Designing an antibody Fv against a Ruminococcus carbohydrate-binding module

A loop tryptophan, with heavy-chain side chains gathered around it, is the landmark of this site on a carbohydrate binding module 65 domain-containing protein from Ruminococcus. The binder is an antibody Fv. All structures and binding changes described here are computed predictions, not experimental observations.

Target sequence: MQGATEPVDPVDPVDPDKPEQDPYVSIFWGAKSCGSWGQAVSVMTSKNYGSFDVSYLSSNGYFYVEYSGAENELELILQSWSGGANWARVQPSETGRANDHYYAKFTYADCVKELGAGFDKLDQLHAAAKNGDITVYSICYCTPAR

Starting design: VH: EVQLQESGPSLVKPSQTLSLTCSVTGDDTEFEDFSWIRKFPGNKLEYMGYINPSGKTNYHPSLKSRISITRDTSKNQHYLQLSSVTTEDTATYYCANLLQNYWGEGTLVTVSA VL: DIVLTQSPATLSVTPGDSVSLSCRASQSVRNSLHWYQQKSHESPRLLIKYASERFSGIPSRFSGSGSGTDFTLSINSVETEDFGMYFCQQQRIAPVTFGGGTKLEIK

Co-folded model of the target and the binder:
């Protein structure tokens, strides 16, 4: 396993320094690196026999990615073979620091806008580098508490 | 780093099937789309189609009756077959991963009697 | 299919000239438009990704602009190694398509 997601371990992404963190589902946990124009982490959705089930993700949530490298180098690329856009690039709505790493948030709304379709058309998710080296440690889908 | 290399015959007779292999070496590519592109003698590029990680294909409409793209993941190889070729299929054929910007060196295939 | 129309078909220039190459899409591809250079006997070389972002290692004399349907590749002060073919490519709407190309040649 080349740093692929552990499918059943959502516990480790909980940050004890942020006890009010939103509920989340873990998509990837580990450490995977890439350089310019690369994808550090790639995950297929469950309808494509992958580990990422999109069917119950809340429309008010967001992807949360923890990474290192340079703060502005992380993006998501969303792929649809089933009616959404090819290689849709999503920029973070927010970045910042989390412990010794950076974080990036990608809202559901921004993802749907760039994909041109709902998540039922999402076939593949990539955490990708723009022009520099990155290492991705986790990808979660977070839902604000009500 | 990923490297792609095309191989196959350089000369094919009209009405035969053109068969090419793309060999992939380097980092793991199990989550990648692989495409075939060709360049005609007049320097026009044509996107022929792709095969995605789940094994599904998407072909250019003008070719879909004659084209087959397949893969053997155990060998890290992708294959192009183009049936019923004519001299108009003379071109340099490339395999590529467009998302990560990897291109093979290309192989010239001439269709001639 | 999205048709990409490149103009001019051929551009003859002297080294040191500055040039602009046009790519027009038949419908919006937003910013999912990329520019490639291809010299004789070589594979395509990515120059500009997503309309305006120079790929790593590409000289600063290359720049891209535009969005939607109208895109421009600019080369400021052409150098002798810049002669060759230039193609635009879109990937937003399947199938992926390329423009017909612009040949940049020495006058």
């Amino acid at each position: 396993m080349q740093g692929a997601t552990e499918p059943v371990d959502p516990v480790d992404p909980v940050d004890p320094d942020k006890p009010e963190q939103d509920p989340y589902v873990s998509i990837f946990w580990g450490a995977k690196s890439c350089g310019s124009w690369g994808q550090a982490v790639s995950v297929m959705t469950s309808k494509n026999y992958g580990s990422f089930d999109v069917s119950y993700l809340s429309s008010n949530g967001y992807f949360y990615v923890e990474y290192s490298g340079a703060e502005n180098e992380l993006e998501l690329i969303l792929q649809s073979w089933s009616g959404g856009a090819n290689w849709a690039r999503v920029q973070p709505s927010e970045t910042g620091r989390a412990n010794d790493h950076y974080y990036a948030k990608f809202t559901y709304a921004d993802c749907v806008k760039e994909l041109g379709a709902g998540f039922d058309k999402l076939d593949q998710l990539h955490a990708a580098a723009k022009n520099g080296d990155i290492t991705v440690y986790s990808i979660c889908y977070c839902t604000p508490a009500r | 780093e990923v490297q792609l290399q095309e191989s196959g015959p350089s000369l094919v007779k009209p009405s035969q099937t053109l068969s090419l292999t793309c060999s992939v070496t380097g980092d793991d590519t199990e989550f990648e789309d692989f495409s075939w592109i060709r360049k005609f003698p007049g320097n026009k590029l044509e996107y022929m189609g792709y095969i995605n990680p789940s094994g599904k294909t998407n072909y250019h409409p003008s070719l879909k009756s004659r084209i087959s793209i397949t893969r053997d993941t155990s060998k890290n190889q992708h294959y192009l077959q183009l049936s019923s070729v004519t001299t108009e299929d003379t071109a340099t054929y490339y395999c590529a991963n467009l998302l990560q910007n990897y291109w093979g060196e290309g192989t010239l295939v001439t269709v001639s009697a | 299919d999205i048709v990409l129309t490149q103009s001019p078909a051929t551009l003859s220039v002297t080294p040191g000239d500055s040039v602009s190459l046009s790519c027009r899409a038949s419908q919006s591809v937003r910013n999912s438009l990329h520019w490639y250079q291809q010299k004789s006997h070589e594979s395509p070389r990515l120059l500009i990704k997503y309309a305006s972002e120079r790929f790593s290692g590409i000289p600063s004399r290359f720049s891209g602009s535009g969005s939607g349907t109208d895109f421009t590749l600019s080369i400021n002060s052409v150098e002798t190694e810049d002669f060759g073919m230039y193609f635009c490519q879109q990937q937003r709407i399947a199938p992926v398509t390329f423009g017909g190309g612009t040949k940049l040649e020495i006058k």

Numbering is sequential along each chain and follows no antibody scheme. Binder residues are marked VH or VL; all others are the target's.

That tryptophan is W81, initially contacted by VH D33, VH Y50, VH N52 and VH P53. The site includes two more, W37 and W87, along with polar Q39, Q79 and N86 and charged R89, K113 and E114.

What does VL Q91M do in CDR-L3? Predicted affinity is about the same. Methionine lies against the target's W87 as glutamine did, but the backbone hydrogen bond to N86 goes. Elsewhere, VH Y50 gains contact with W87 and VH D33 loses its bond to W81. Gains and losses may cancel, and the starting design remains the running best.

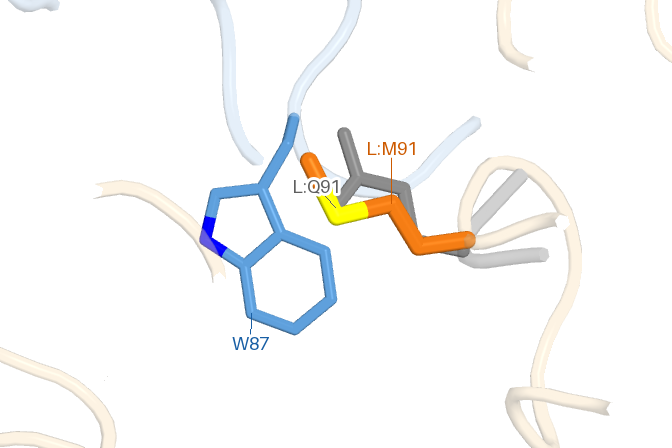
VL Q91M beside the target's W87, with the old side chain gray, the new one orange and target residues blue. Throughout, dashed lines are the polar contacts of just the one model drawn; the text counts only contacts that most of the models share.

How does VL R30H fare in CDR-L1? It is predicted to bind far worse. The arginine forms a salt bridge with the target's E114 and a hydrogen bond to the backbone of K113. Histidine is shorter and mostly neutral, so it probably cannot replace these, though the variant has no reliable pose to inspect.

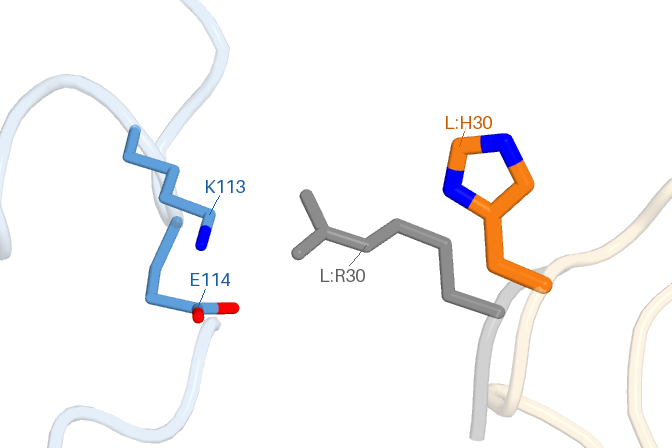
VL R30H, overlaid on the earlier pose, with the target's K113 and E114.

What follows from VH L98M in CDR-H3? Predicted affinity is much lower. The leucine only grazes the target's W37, and the variant cannot be placed with confidence. Target contacts do not explain a loss this large.

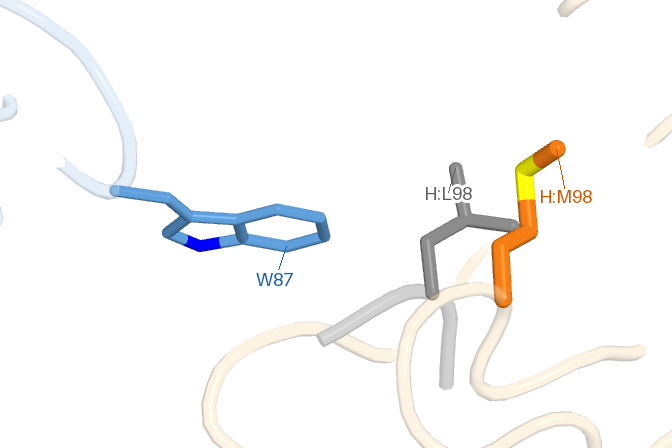
VH L98M, overlaid on the earlier pose, with the target's W87.

And VH N101Q, in the same loop? This change is expected to reduce affinity sharply. The asparagine makes only marginal contact with the target's W37, and no clear binding mode emerges with glutamine. The contacts again offer little explanation; an effect on loop shape is one possibility.

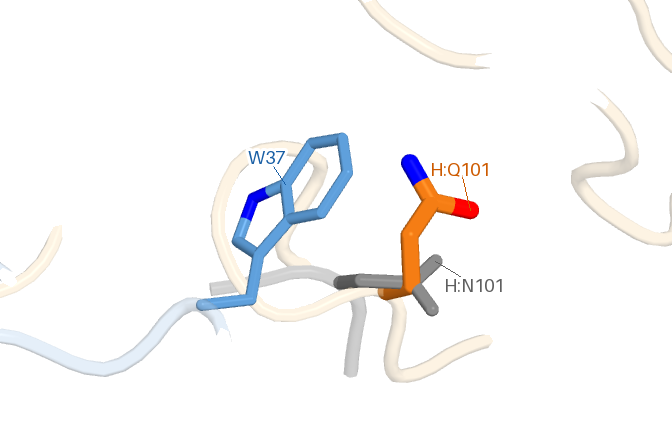
VH N101Q near the target's W37.

What happens with VL E53T in CDR-L2? It is predicted to diminish binding greatly. The glutamate pairs with the target's R89, a salt bridge that short, neutral threonine cannot form. That loss may be why the variant's placement is uncertain.

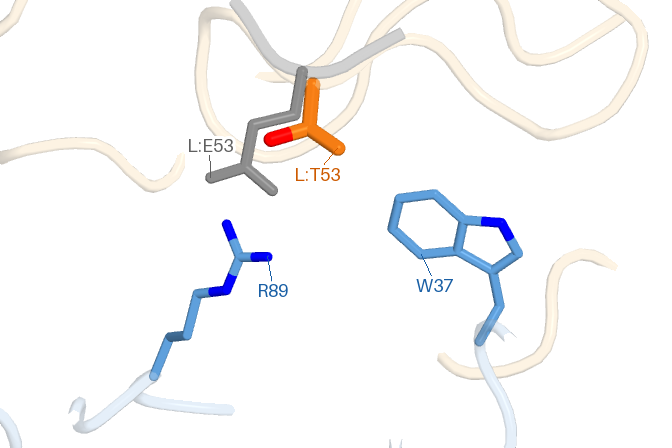
VL E53T with the target's W37 and R89.

What about VL R30N, back in CDR-L1? This variant is predicted to bind far worse, and it has no dependable pose. Asparagine can donate hydrogen bonds, but it lacks the length and charge that appear to let arginine engage the target's K113 backbone and E114.

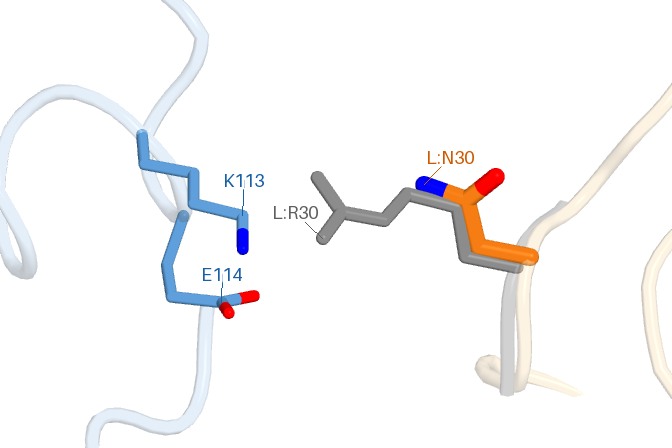
VL R30N, overlaid on the earlier pose, with the target's K113 and E114.

What does VH D33E do in CDR-H1? It is predicted to boost binding greatly. Glutamate keeps aspartate's hydrogen bonds to the target's Q79 and W81, while its packing contact moves from W81 to W87. The extra methylene plausibly lets the same acidic group meet its partners with better geometry. This variant becomes the running best.

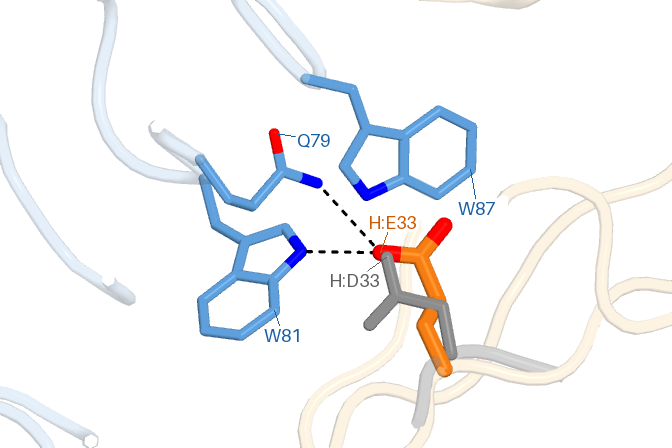
VH D33E among the target's Q79, W81 and W87.

How does VL R30N fare with VH E33 in place? Predicted affinity is lower than that of the running best. Asparagine holds no lasting contact with the target, so both the E114 salt bridge and the bond to the K113 backbone disappear. This supports the idea that the position needs reach and positive charge.

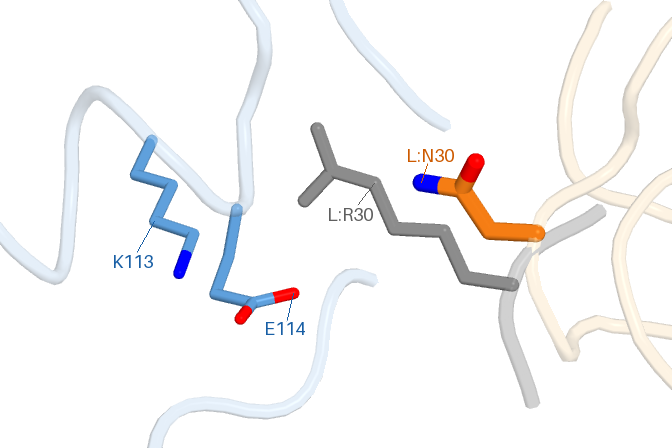
VL R30N with the target's K113 and E114.

What comes of VL E53Q? It is expected to reduce affinity severely, and the variant cannot be positioned reliably. Glutamine is close to glutamate in size but cannot form the salt bridge to the target's R89. Together with the threonine result, this points to charge as the property that matters.

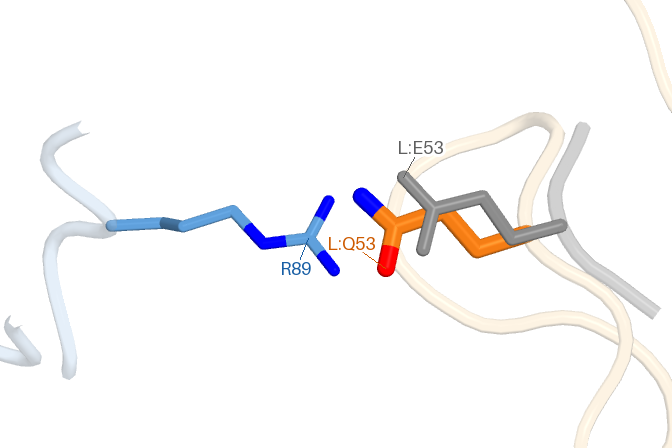
VL E53Q, overlaid on the earlier pose, with the target's R89.

How does VH S54D behave in CDR-H2? It is predicted to bind much worse. Serine hydrogen-bonds to the backbone of the target's N48, whereas the aspartate variant has no trustworthy pose. A larger, charged group may be hard to accommodate so close to that backbone.

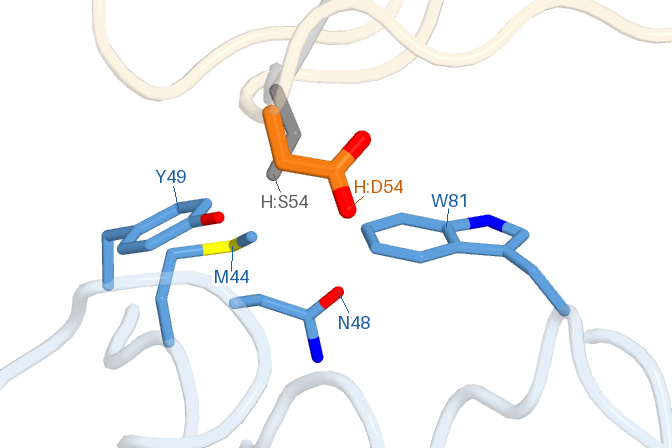
VH S54D with the target's M44, N48, Y49 and W81.

What do VH S54A, VH L99Q and VL Q91M do together? They are expected to enhance affinity. VH A54 trades the bond to the target's N48 for packing against Y49. VH Q99 stays against W87 but gives up leucine's contacts with Q39 and H126. VL M91 also rests on W87, and a backbone hydrogen bond to N86 is lost there as one appears at VL R92. VH E33 loses its bond to Q79.

No single change can take the credit, and VL Q91M alone was about neutral on the starting design. All three are carried forward in the running best.

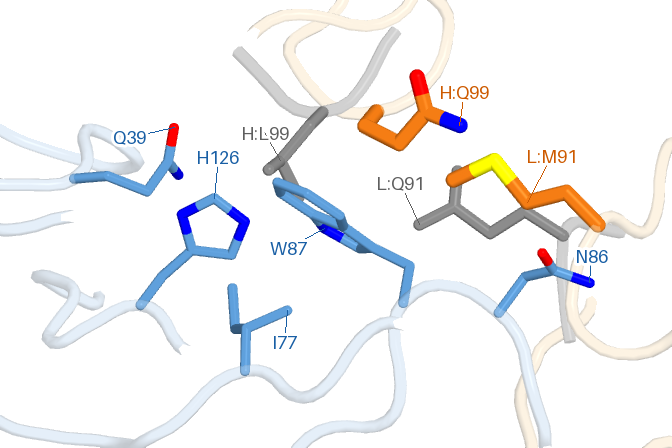
VH L99Q and VL Q91M with the target's Q39, I77, N86, W87 and H126.

What is the effect of VH Q100N in CDR-H3? Predicted affinity is higher. The shorter amide keeps the hydrogen bond to the target's Q39, and neighbouring VH Q99 gains one to N86, while VL R92 loses its recently added bond to N86. Shortening the side chain may let the loop settle more favorably. The change joins the running best.

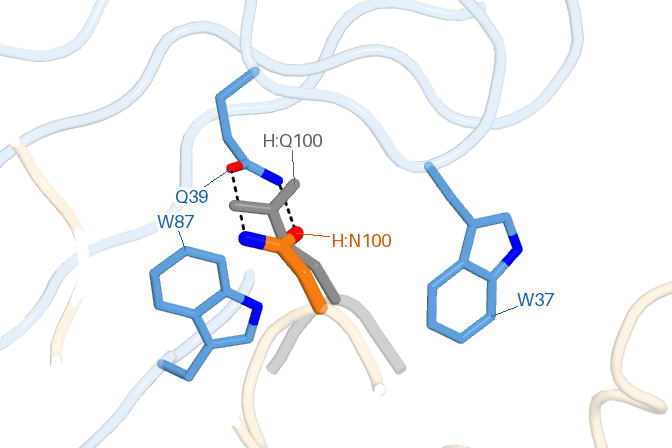
VH Q100N with the target's W37, Q39 and W87.

What happens when VH E33N, VL R30F and VL M91T are combined? The variant is predicted to bind far worse, with no credible pose. The replaced residues supply, respectively, a hydrogen bond to the target's W81, the links to K113 and E114, and packing on W87 with a backbone bond to N86. Earlier variants make the loss of arginine a suspect, but the three effects cannot be separated.

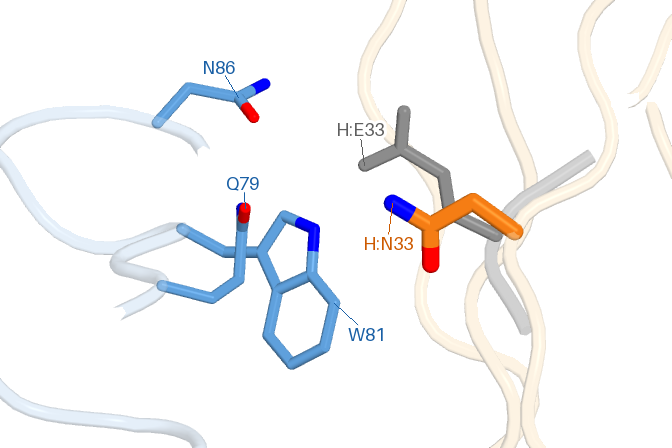
VH E33N, overlaid on the earlier pose, with the target's Q79, W81 and N86.

What does VH Y50Q do in CDR-H2? It is predicted to diminish binding. Tyrosine lies against the target's W81, while glutamine finds no consistent partner. VH E33 regains its bond to Q79, but VH A54 and VH K56 leave Y49, and VH Q99 loses its bond to N86. The aromatic ring probably helps seat this whole loop.

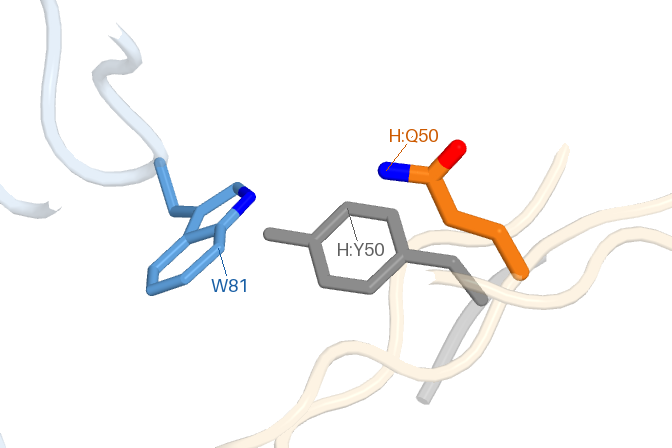
VH Y50Q beside the target's W81.

How does VH E33Y fare? Predicted affinity is far lower. Tyrosine keeps a hydrogen bond to the target's W81 and adds packing against Q79, W81 and W87. However, the binder shifts: VH Y50 loses contact with W81, VH A54 moves from Y49 to W81, and VH K56 also leaves Y49. The bulky ring seems to gain its contacts at its neighbours' expense.

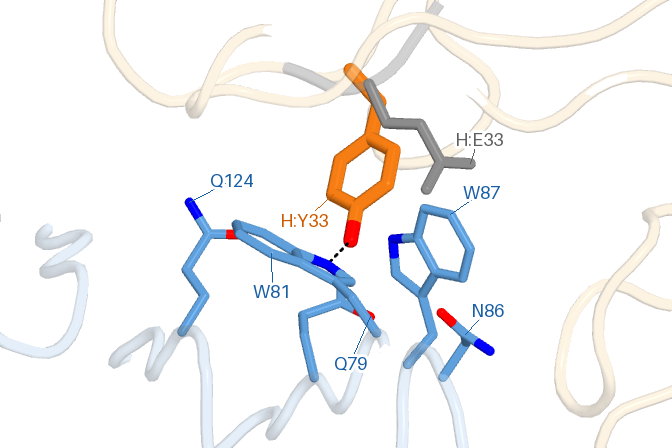
VH E33Y with the target's Q79, W81, N86, W87 and Q124.

What results from VH E33Q, VH Y50K and VL F55L together? They are expected to reduce affinity greatly. VH Q33 only brushes the target's Q79 and W81, without glutamate's hydrogen bond, and VH K50 exchanges packing on W81 for a bond to N86. VL position 55 has no stable target contact before or after. Contacts appear at N48 and W37, but the Y49 packing and the bond from VH Q99 to N86 go. A looser fit around W81 is a plausible cause, though no change is isolated.

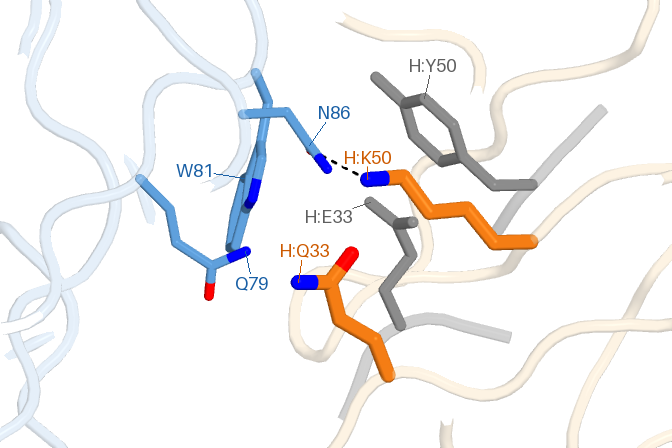
VH E33Q and VH Y50K with the target's Q79, W81 and N86.

What about VH N52K, VH N100G and VL F55L as a set? This variant is predicted to bind much worse. VH K52 still touches the target's W81 and VL L55 now meets W37, but VH G100 has no side chain to bond with Q39. The binder shifts, losing the bonds from VH F31 to Q124 and VH E33 to W81, as well as VH A54's contact with Y49. Glycine's flexibility or lysine's length could contribute.

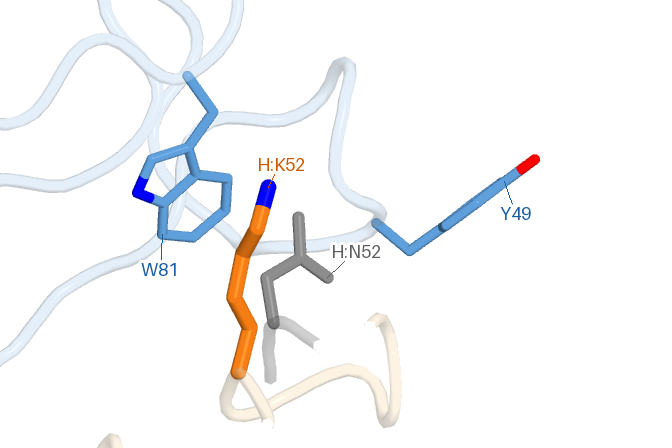
VH N52K with the target's Y49 and W81.

The best design overall carries VH D33E, VH S54A, VH L99Q, VH Q100N and VL Q91M. It is predicted to bind far better than the starting design, and its interface is modelled with confidence.

Final design: VH: EVQLQESGPSLVKPSQTLSLTCSVTGDDTEFEEFSWIRKFPGNKLEYMGYINPAGKTNYHPSLKSRISITRDTSKNQHYLQLSSVTTEDTATYYCANLQNNYWGEGTLVTVSA VL: DIVLTQSPATLSVTPGDSVSLSCRASQSVRNSLHWYQQKSHESPRLLIKYASERFSGIPSRFSGSGSGTDFTLSINSVETEDFGMYFCQQMRIAPVTFGGGTKLEIK

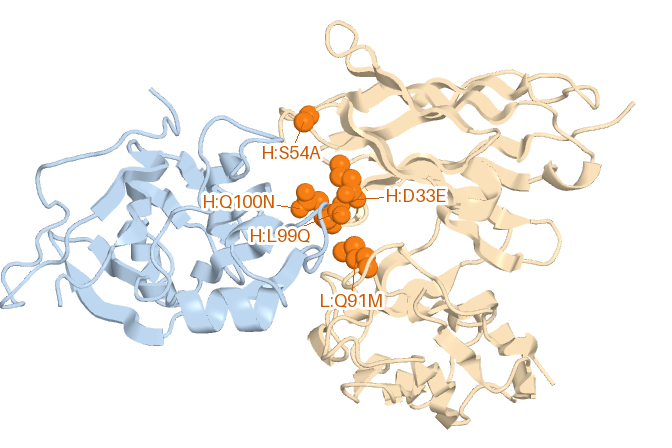
The whole final complex, with the target pale blue, the binder pale orange and side chains that differ from the start as orange spheres.

The predictions favor a close fit around the target's W81: glutamate at VH 33 to accept a hydrogen bond, and an aromatic ring at VH 50, with VH N52 and VH P53 alongside. Nearby, VH F31 covers S42 and M44, though it is never varied. A short amide at VH 100 suits Q39. Alanine at VH 54 against Y49, glutamine at VH 99 and methionine at VL 91, the latter two at N86 and W87, are favored as a group.

On the light chain, the predictions favor complementary charges, with arginine at VL 30 for the target's E114 and glutamate at VL 53 for R89. They argue against neutralizing either, placing a bulky ring at VH 33 or adding an acid at VH 54. They also favor keeping VH L98 and VH N101, where even conservative changes sharply lower predicted affinity despite scant contact with the target.